The target was an HTH hxlR-type domain-containing protein from Actinomycetes: MPDIEQICRGDVVTAGHLRDVLDRVGDKWSMLVISLLEHGPRRYGQLATDIPGISQRMLTVTLQRLERDGLVTRTSYPEIPPRVEYALSPLGASLQEPISALAQWAYAHKDEFLASRDRYDAKA

The starting binder was a nanobody (VHH) of 122 residues: QVQLQESGGGLVQAGGSLRLSCAASGTGFRVFTMGWYRQAPGKERELVASITVLGFPNYADSVKGRFTISRDNAKNTVYLQMNSLKPEDTAVYYCAVKAYSIGGGRPLYQYWGQGTQVTVSS

Modelled complex:
């Protein structure tokens, strides 16, 4: 695993890769897709229905990014019409632990976040 | 390790309601997907409902619209509200929890509760 020292030494390929991974974990739509696929393979329409507020354009872009990064696999089954499913790759499945940890932290601190936000907004 | 405490089963008349709960406790784990399976006599265990860490539910077709799964992440507890119960819902209901060992020594495991009987009389 890269560490702070490796990043600070200016390993551009490693630093760029780490940033890309952090972008996926910090990307709302990517996290929601990854979390939904915890249930197993899903068709495009199922994902579109189950992620509130996502446009078809944004879902398509999100799935393409996840596939490009090797986090999601797309499989087309030869049926009529063809059945296309999206699933977590082994690499995508490995993100479940850090995502779960972040979600648990966020949930444990929800009231503190909301209180802080309310105080800030009251000053505006 | 993970310990699961189930409650809420019992006998109810058709059309009635029950609420199952399952609390995951212990040290050294992070809870992931939580859910409920059921097994009627002579049948294979089947998924009833599951819910992700971010709160996305998944339901068997046979229970959609009648059952609601929810979770309390602070308590590592999953709930199944079962409404409009039918005799066909009669089964042993098992809590199922996927969890990771903190510290990385163990892969993701699915843990099972002891099961709680739900009986729906006509």
């Amino acid at each position: 695993m890269p560490d702070i020292e490796q990043i600070c030494r200016g390993d551009v390929v490693t630093a760029g890769h780490l940033r890309d991974v952090l972008d996926r974990v910090g990307d709302k739509w990517s996290m929601l897709v990854i979390s939904l696929l915890e249930h197993g393979p899903r068709r495009y329409g199922q994902l579109a229905t189950d992620i509130p507020g996502i446009s078809q354009r944004m879902l398509t872009v999100t799935l393409q990014r996840l596939e490009r990064d090797g986090l999601v696999t797309r499989t087309s089954y030869p049926e009529i019409p063809p059945r296309v499913e999206y699933a977590l790759s082994p690499l995508g499945a490995s993100l479940q632990e850090p995502i779960s940890a972040l979600a648990q932290w966020a949930y444990a601190h929800k009231d503190e976040f909301l209180a802080s936000r309310d105080r800030y907004d009251a000053k505006a | 390790q993970v310990q699961l405490q189930e409650s809420g089963g019992g006998l109810v008349q058709a059309g009635g309601s029950l609420r199952l709960s399952c609390a995951a406790s212990g040290t050294g784990f992070r809870v992931f997907t939580m859910g409920w399976y059921r097994q009627a006599p002579g049948k294979e265990r089947e998924l009833v409902a599951s819910i992700t860490v971010l709160g996305f539910p998944n339901y068997a077709d046979s229970v959609k619209g009648r059952f609601t799964i929810s979770r309390d992440n602070a308590k590592n507890t999953v709930y199944l509200q079962m409404n409009s119960l039918k005799p066909e819902d009669t089964a042993v209901y098992y809590c199922a929890v996927k969890a990771y060992s903190i510290g990385g020594g163990r892969p993701l495991y699915q843990y099972w509760g002891q099961g709680t009987q739900v009986t729906v009389s006509s």

The site lay mostly on two helical stretches of the target. One carried M31, L32, S35, L36, E38 and H39, with R42, D50, I51 and P52 nearby; the other ran from Q96 to Y107. Numbering is sequential along each chain, without an antibody scheme. Every structure and every effect on binding here came from computation, not experiment. At the outset, the nanobody could not be placed reliably on the target.

The interface after F56→Y, in the binder's CDR2, was predicted to be less stable. The swap added a hydroxyl to the ring, but neither design had a trustworthy pose from which to explain the loss. F56 stayed.

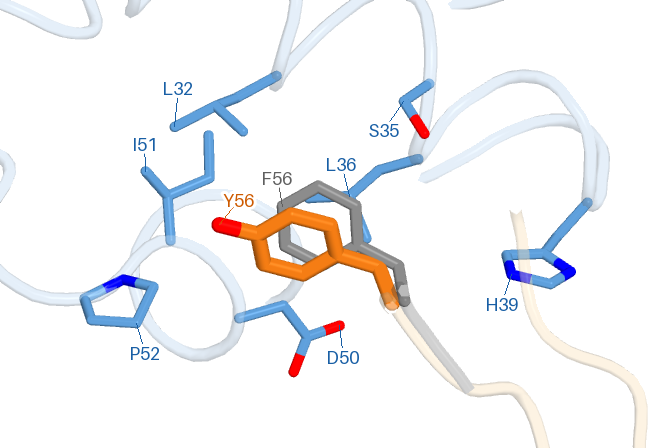
F56→Y near target L32, S35, L36 and H39, with the old side chain gray, the new one orange and target residues blue. Throughout, dashed lines are the polar contacts of just the one model drawn; the description keeps to bonds found in a majority of the models.

According to the structural model, L54→H in CDR2 decreased binding. A hydrophobic side chain had become a polar ring, though with the placement still uncertain, no contact could be blamed. The starting sequence remained the best design so far.

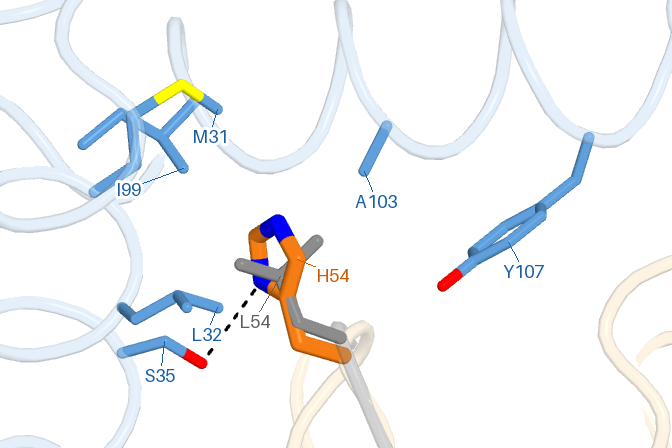
L54→H with target M31, L32, S35, I99, A103 and Y107.

With Y100→F in CDR3, predicted binding was enhanced. The nanobody now took up a well-defined pose, in which its F100 lay against target Q96 and E97. A ring without the hydroxyl may have sat more comfortably along the carbon portions of those side chains, although there was no reliable tyrosine pose for comparison. The swap was carried forward.

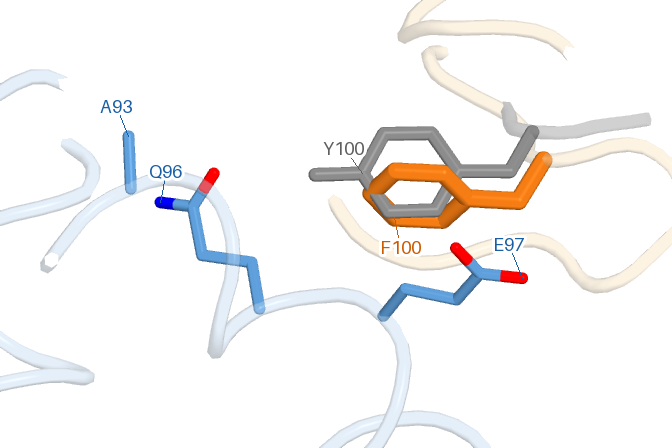
Y100→F with target A93, Q96 and E97.

The R30→K variant, in CDR1, showed poorer predicted binding. Arginine had rested against target A101; with lysine, the pose became uncertain again. Both are positively charged, so charge alone did not seem to explain the difference. R30 was retained.

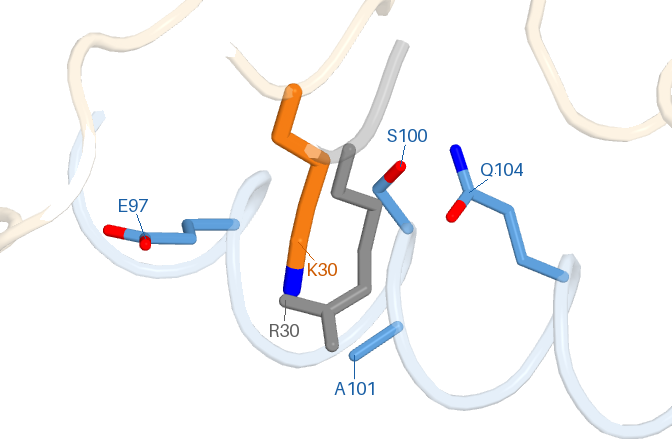
R30→K with target E97, S100, A101 and Q104.

Against the best design so far, F56→N was computed to bind far more weakly. The phenylalanine had nestled against target L32, S35 and L36, with a backbone hydrogen bond to H39, whereas the variant found no convincing placement. Small, polar asparagine was presumably a poor cover for those leucines, and it was dropped.

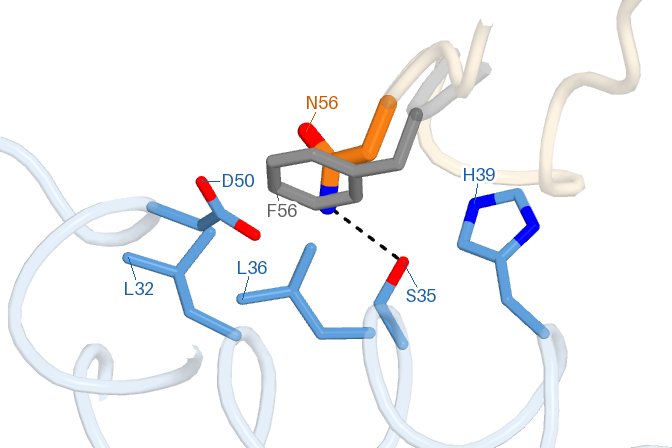
F56→N with target L32, S35, L36, H39 and D50.

Swapping L54→N loosened the binder's predicted hold. Leucine had touched target S35, and without it the complex was no longer well defined. Histidine had also lost here, which suggested that this position preferred a nonpolar side chain. L54 stayed.

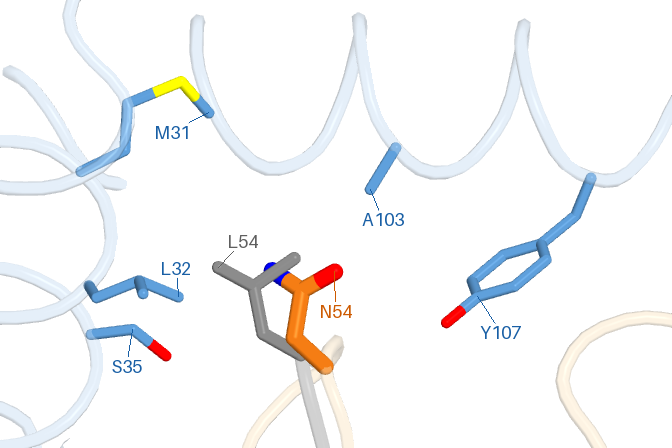
L54→N laid onto the earlier design's pose, with target M31, L32, S35, A103 and Y107.

The modelled interface after F56→Y, now in the binder carrying F100, was plausibly less stable. Phenylalanine's seat on target L32, S35 and L36 gave way to an uncertain pose. A hydroxyl is costly to bury beside leucines without a hydrogen-bond partner, which may have been the trouble. The swap was not kept.

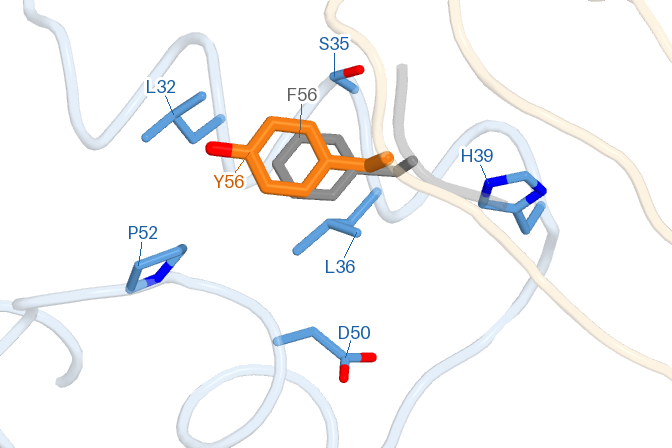
F56→Y with target L32, S35, L36, H39, D50 and P52.

In the model, R30→Q left binding essentially unaffected. Glutamine leaned on target A101 as arginine had, while the hydrogen bond from binder N76 to target Q104 disappeared. The positive charge seemed dispensable at this stage, but with nothing gained, the best design so far kept R30.

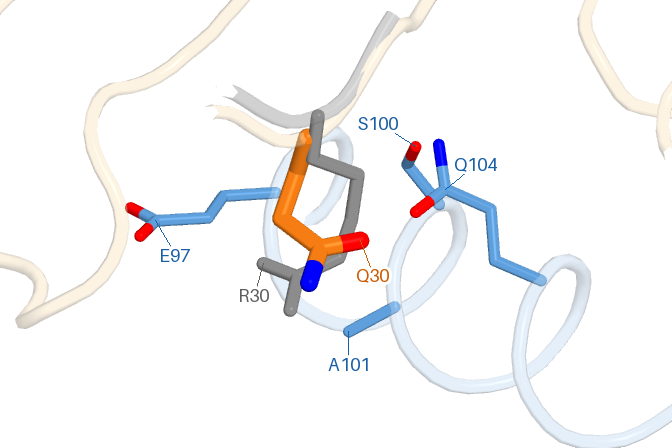
R30→Q with target E97, S100, A101 and Q104.

In the CDR1 mutant F32→N, computed binding was enhanced. The ring had pressed against target E38 and Q96, whereas asparagine hydrogen-bonded to target S100. Elsewhere, binder R30 gained a salt bridge to target E97, and binder V53 and L54 reached target A103 and I99, respectively. A backbone hydrogen bond between binder V31 and target S100 was lost, as was the bond from binder N76 to target Q104. A small amide probably suited this polar patch and let the neighbouring loops settle differently. N32 was carried forward.

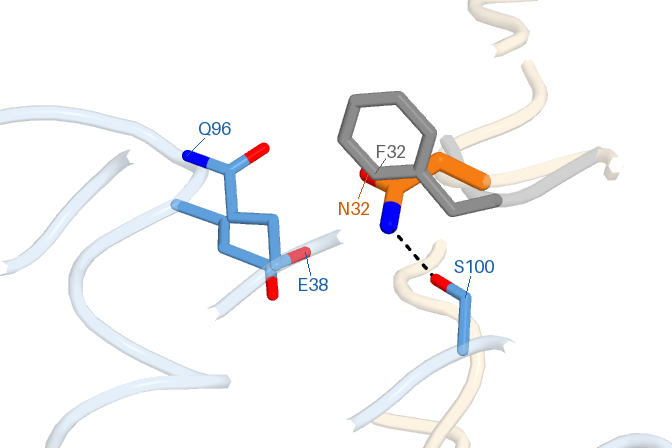
F32→N with target E38, Q96 and S100.

The F56→H variant showed poorer binding in the model. Histidine kept the contacts with target L32 and S35 and the backbone bond to H39, and even added a hydrogen bond to S35, but it no longer reached L36. The new polar contact apparently did not repay the lost hydrophobic packing, and F56 stayed.

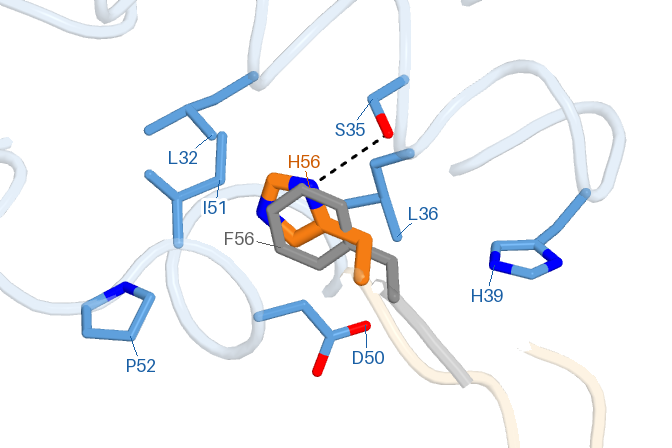
F56→H with target L32, S35, L36, H39 and I51.

Compared with the best design so far, F56→W gave much weaker predicted binding. Tryptophan held on to target L32 and the backbone bond to H39, but exchanged S35 and L36 for P52. Being aromatic was evidently not enough; the larger ring seemed unable to sit where phenylalanine did. It was discarded.

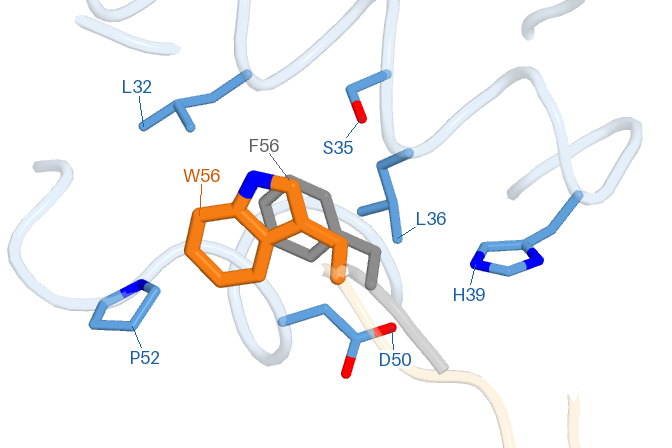
F56→W with target L32, S35, L36, H39 and P52.

The change T33→S, in CDR1, tightened the binder's modelled hold. Both side chains hydrogen-bonded to target E38, but with serine present, binder N32 bonded to E38 as well. Removing threonine's methyl group may have given the loop room to arrange itself around the carboxylate. S33 joined the best design so far.

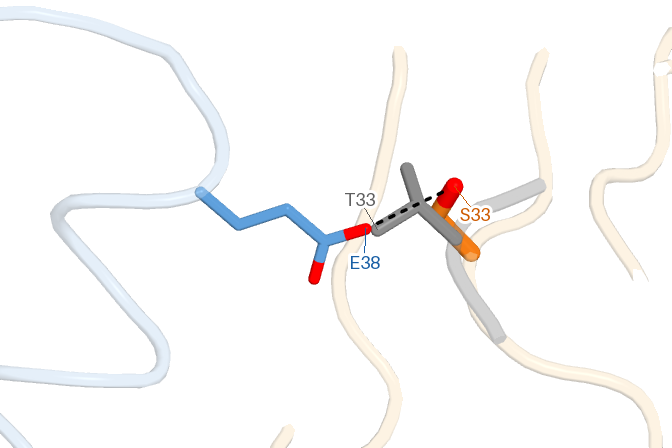
T33→S with target E38.

After the paired CDR2 swaps V53→A and F56→Y, the interface was predicted to be far less stable. Alanine still touched target S100 but lost valine's contact with A103. Tyrosine kept target L32, L36 and the backbone bond to H39, but lost S35 and also I51, which phenylalanine had by now reached. Packing thinned at both positions, so the size of the loss could not be assigned to either alone. Neither swap was kept.

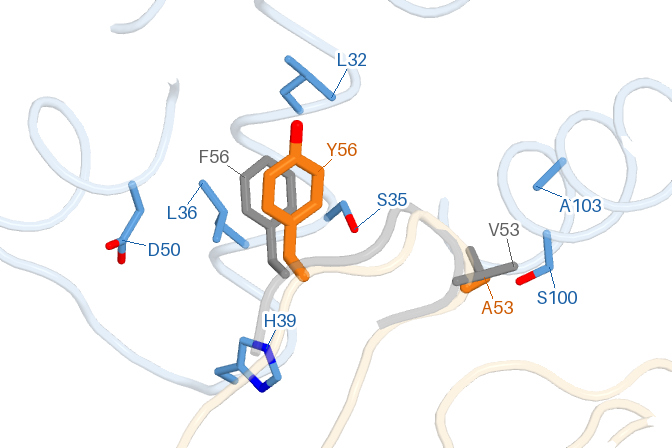
V53→A and F56→Y with target L32, S35, L36, H39, S100 and A103.

According to the model, the reversal N32→F decreased binding. The ring lay against target E38, Q96 and S100, but could not replace asparagine's hydrogen bonds to E38 and S100. This supported the reading that the patch favored a polar partner over bulk, and N32 remained.

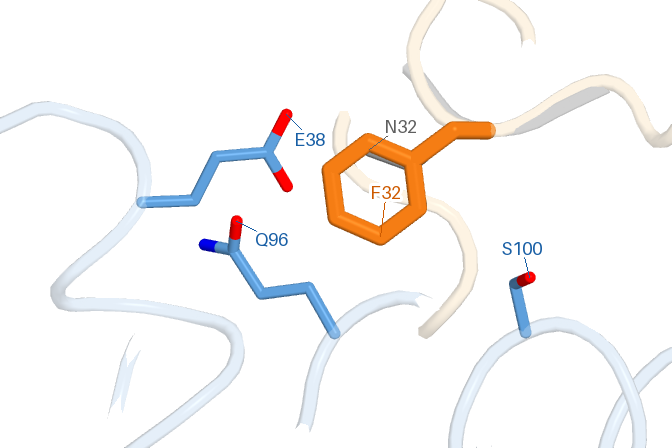
N32→F with target E38, Q96 and S100.

With R30→G in CDR1 and L108→A in CDR3 together, predicted binding was enhanced. Arginine had made a salt bridge to target E97, contacts with S100 and A101, and a hydrogen bond to Q104; glycine only grazed Q104. Leucine had made no consistent contact, whereas A108 formed a backbone hydrogen bond to target E97. Binder N32 traded its bond to target E38 for one to E97 and came against Q96, which binder F100 left, and binder T52 gained packing with target S35. Trimming the long side chains may have let the loops reseat around E97, but neither swap was tested alone. Both were carried forward.

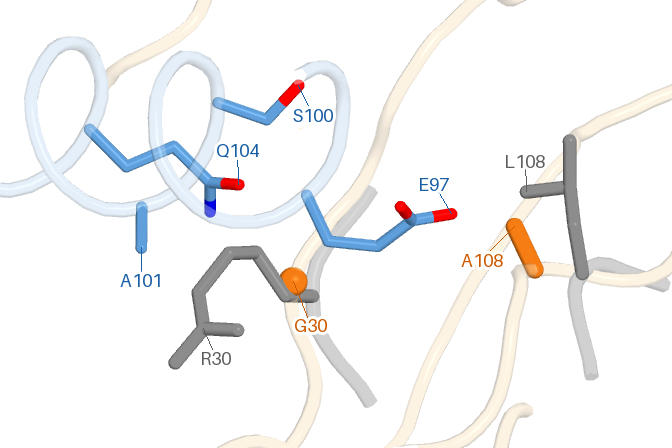
R30→G and L108→A with target E97, S100, A101 and Q104.

The A108→K variant showed poorer computed binding. Lysine lay along target E97 and formed a salt bridge with it, but the backbone hydrogen bond was gone. An ion pair must pay for shedding water and ordering a flexible side chain, and this one may have been worth less than the bond it replaced. A108 stayed.

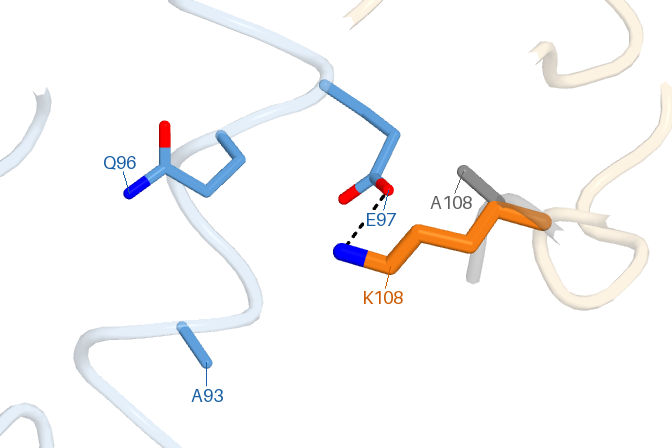
A108→K with target A93, Q96 and E97.

Set against the best design so far, N58→D in CDR2 was about equivalent in predicted binding. Aspartate still rested on target H39 and turned the hydrogen bond with R42 into a salt bridge, but binder S50 lost its hydrogen bond to H39. Gain and loss plausibly cancelled, and N58 was retained.

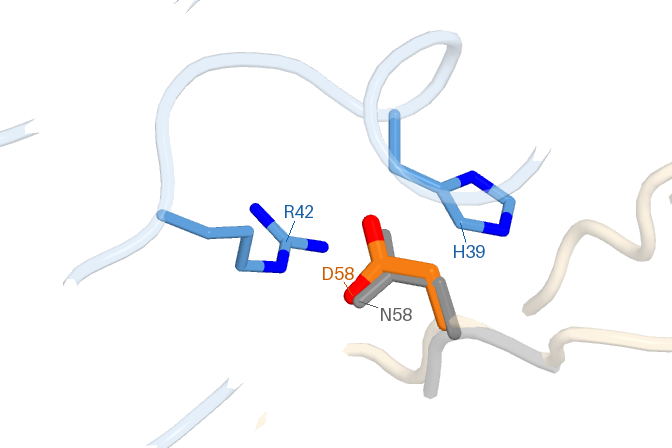
N58→D with target H39 and R42.

The best design overall carried R30→G, F32→N, T33→S, Y100→F and L108→A. It had a confidently modelled interface and was predicted to bind far better than the start.

Its sequence was: QVQLQESGGGLVQAGGSLRLSCAASGTGFGVNSMGWYRQAPGKERELVASITVLGFPNYADSVKGRFTISRDNAKNTVYLQMNSLKPEDTAVYYCAVKAFSIGGGRPAYQYWGQGTQVTVSS

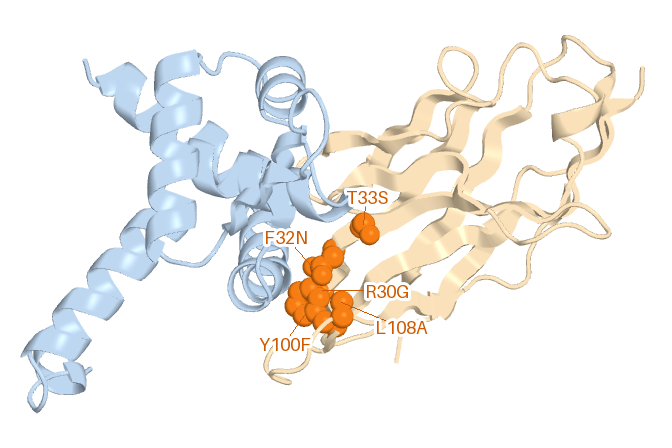
The whole final complex, with the target pale blue, the binder pale orange and the side chains that differ from the start as orange spheres.

Taken together, the predictions favored a binder with a well-fitted hydrophobic CDR2. Its F56 covered target L32, S35, L36 and I51, its L54 met M31, L32 and S35, and its V53 reached S100 and A103. Polar residues bordered this patch, with binder S50, T52 and N58 hydrogen-bonding to target H39, S35 and R42, respectively, while framework N73 rested on target Y107.

In CDR1 they favored small hydrogen-bonding side chains, N32 for target E97 and S100 and S33 for target E38, alongside backbone bonds between binder V31 and target S100 and Q104. In CDR3 they favored phenylalanine at 100, lying over target E97, S100 and A101. Small residues at binder positions 30 and 108 did well as a pair, with A108 making a backbone bond to target E97.

The things to avoid, on these predictions, were polar side chains at binder position 54, a larger or more polar replacement for F56, a bulky ring at 32, and lysine at 30 or 108. A new salt bridge brought no benefit at 58 or 108, where it came at the cost of an existing hydrogen bond.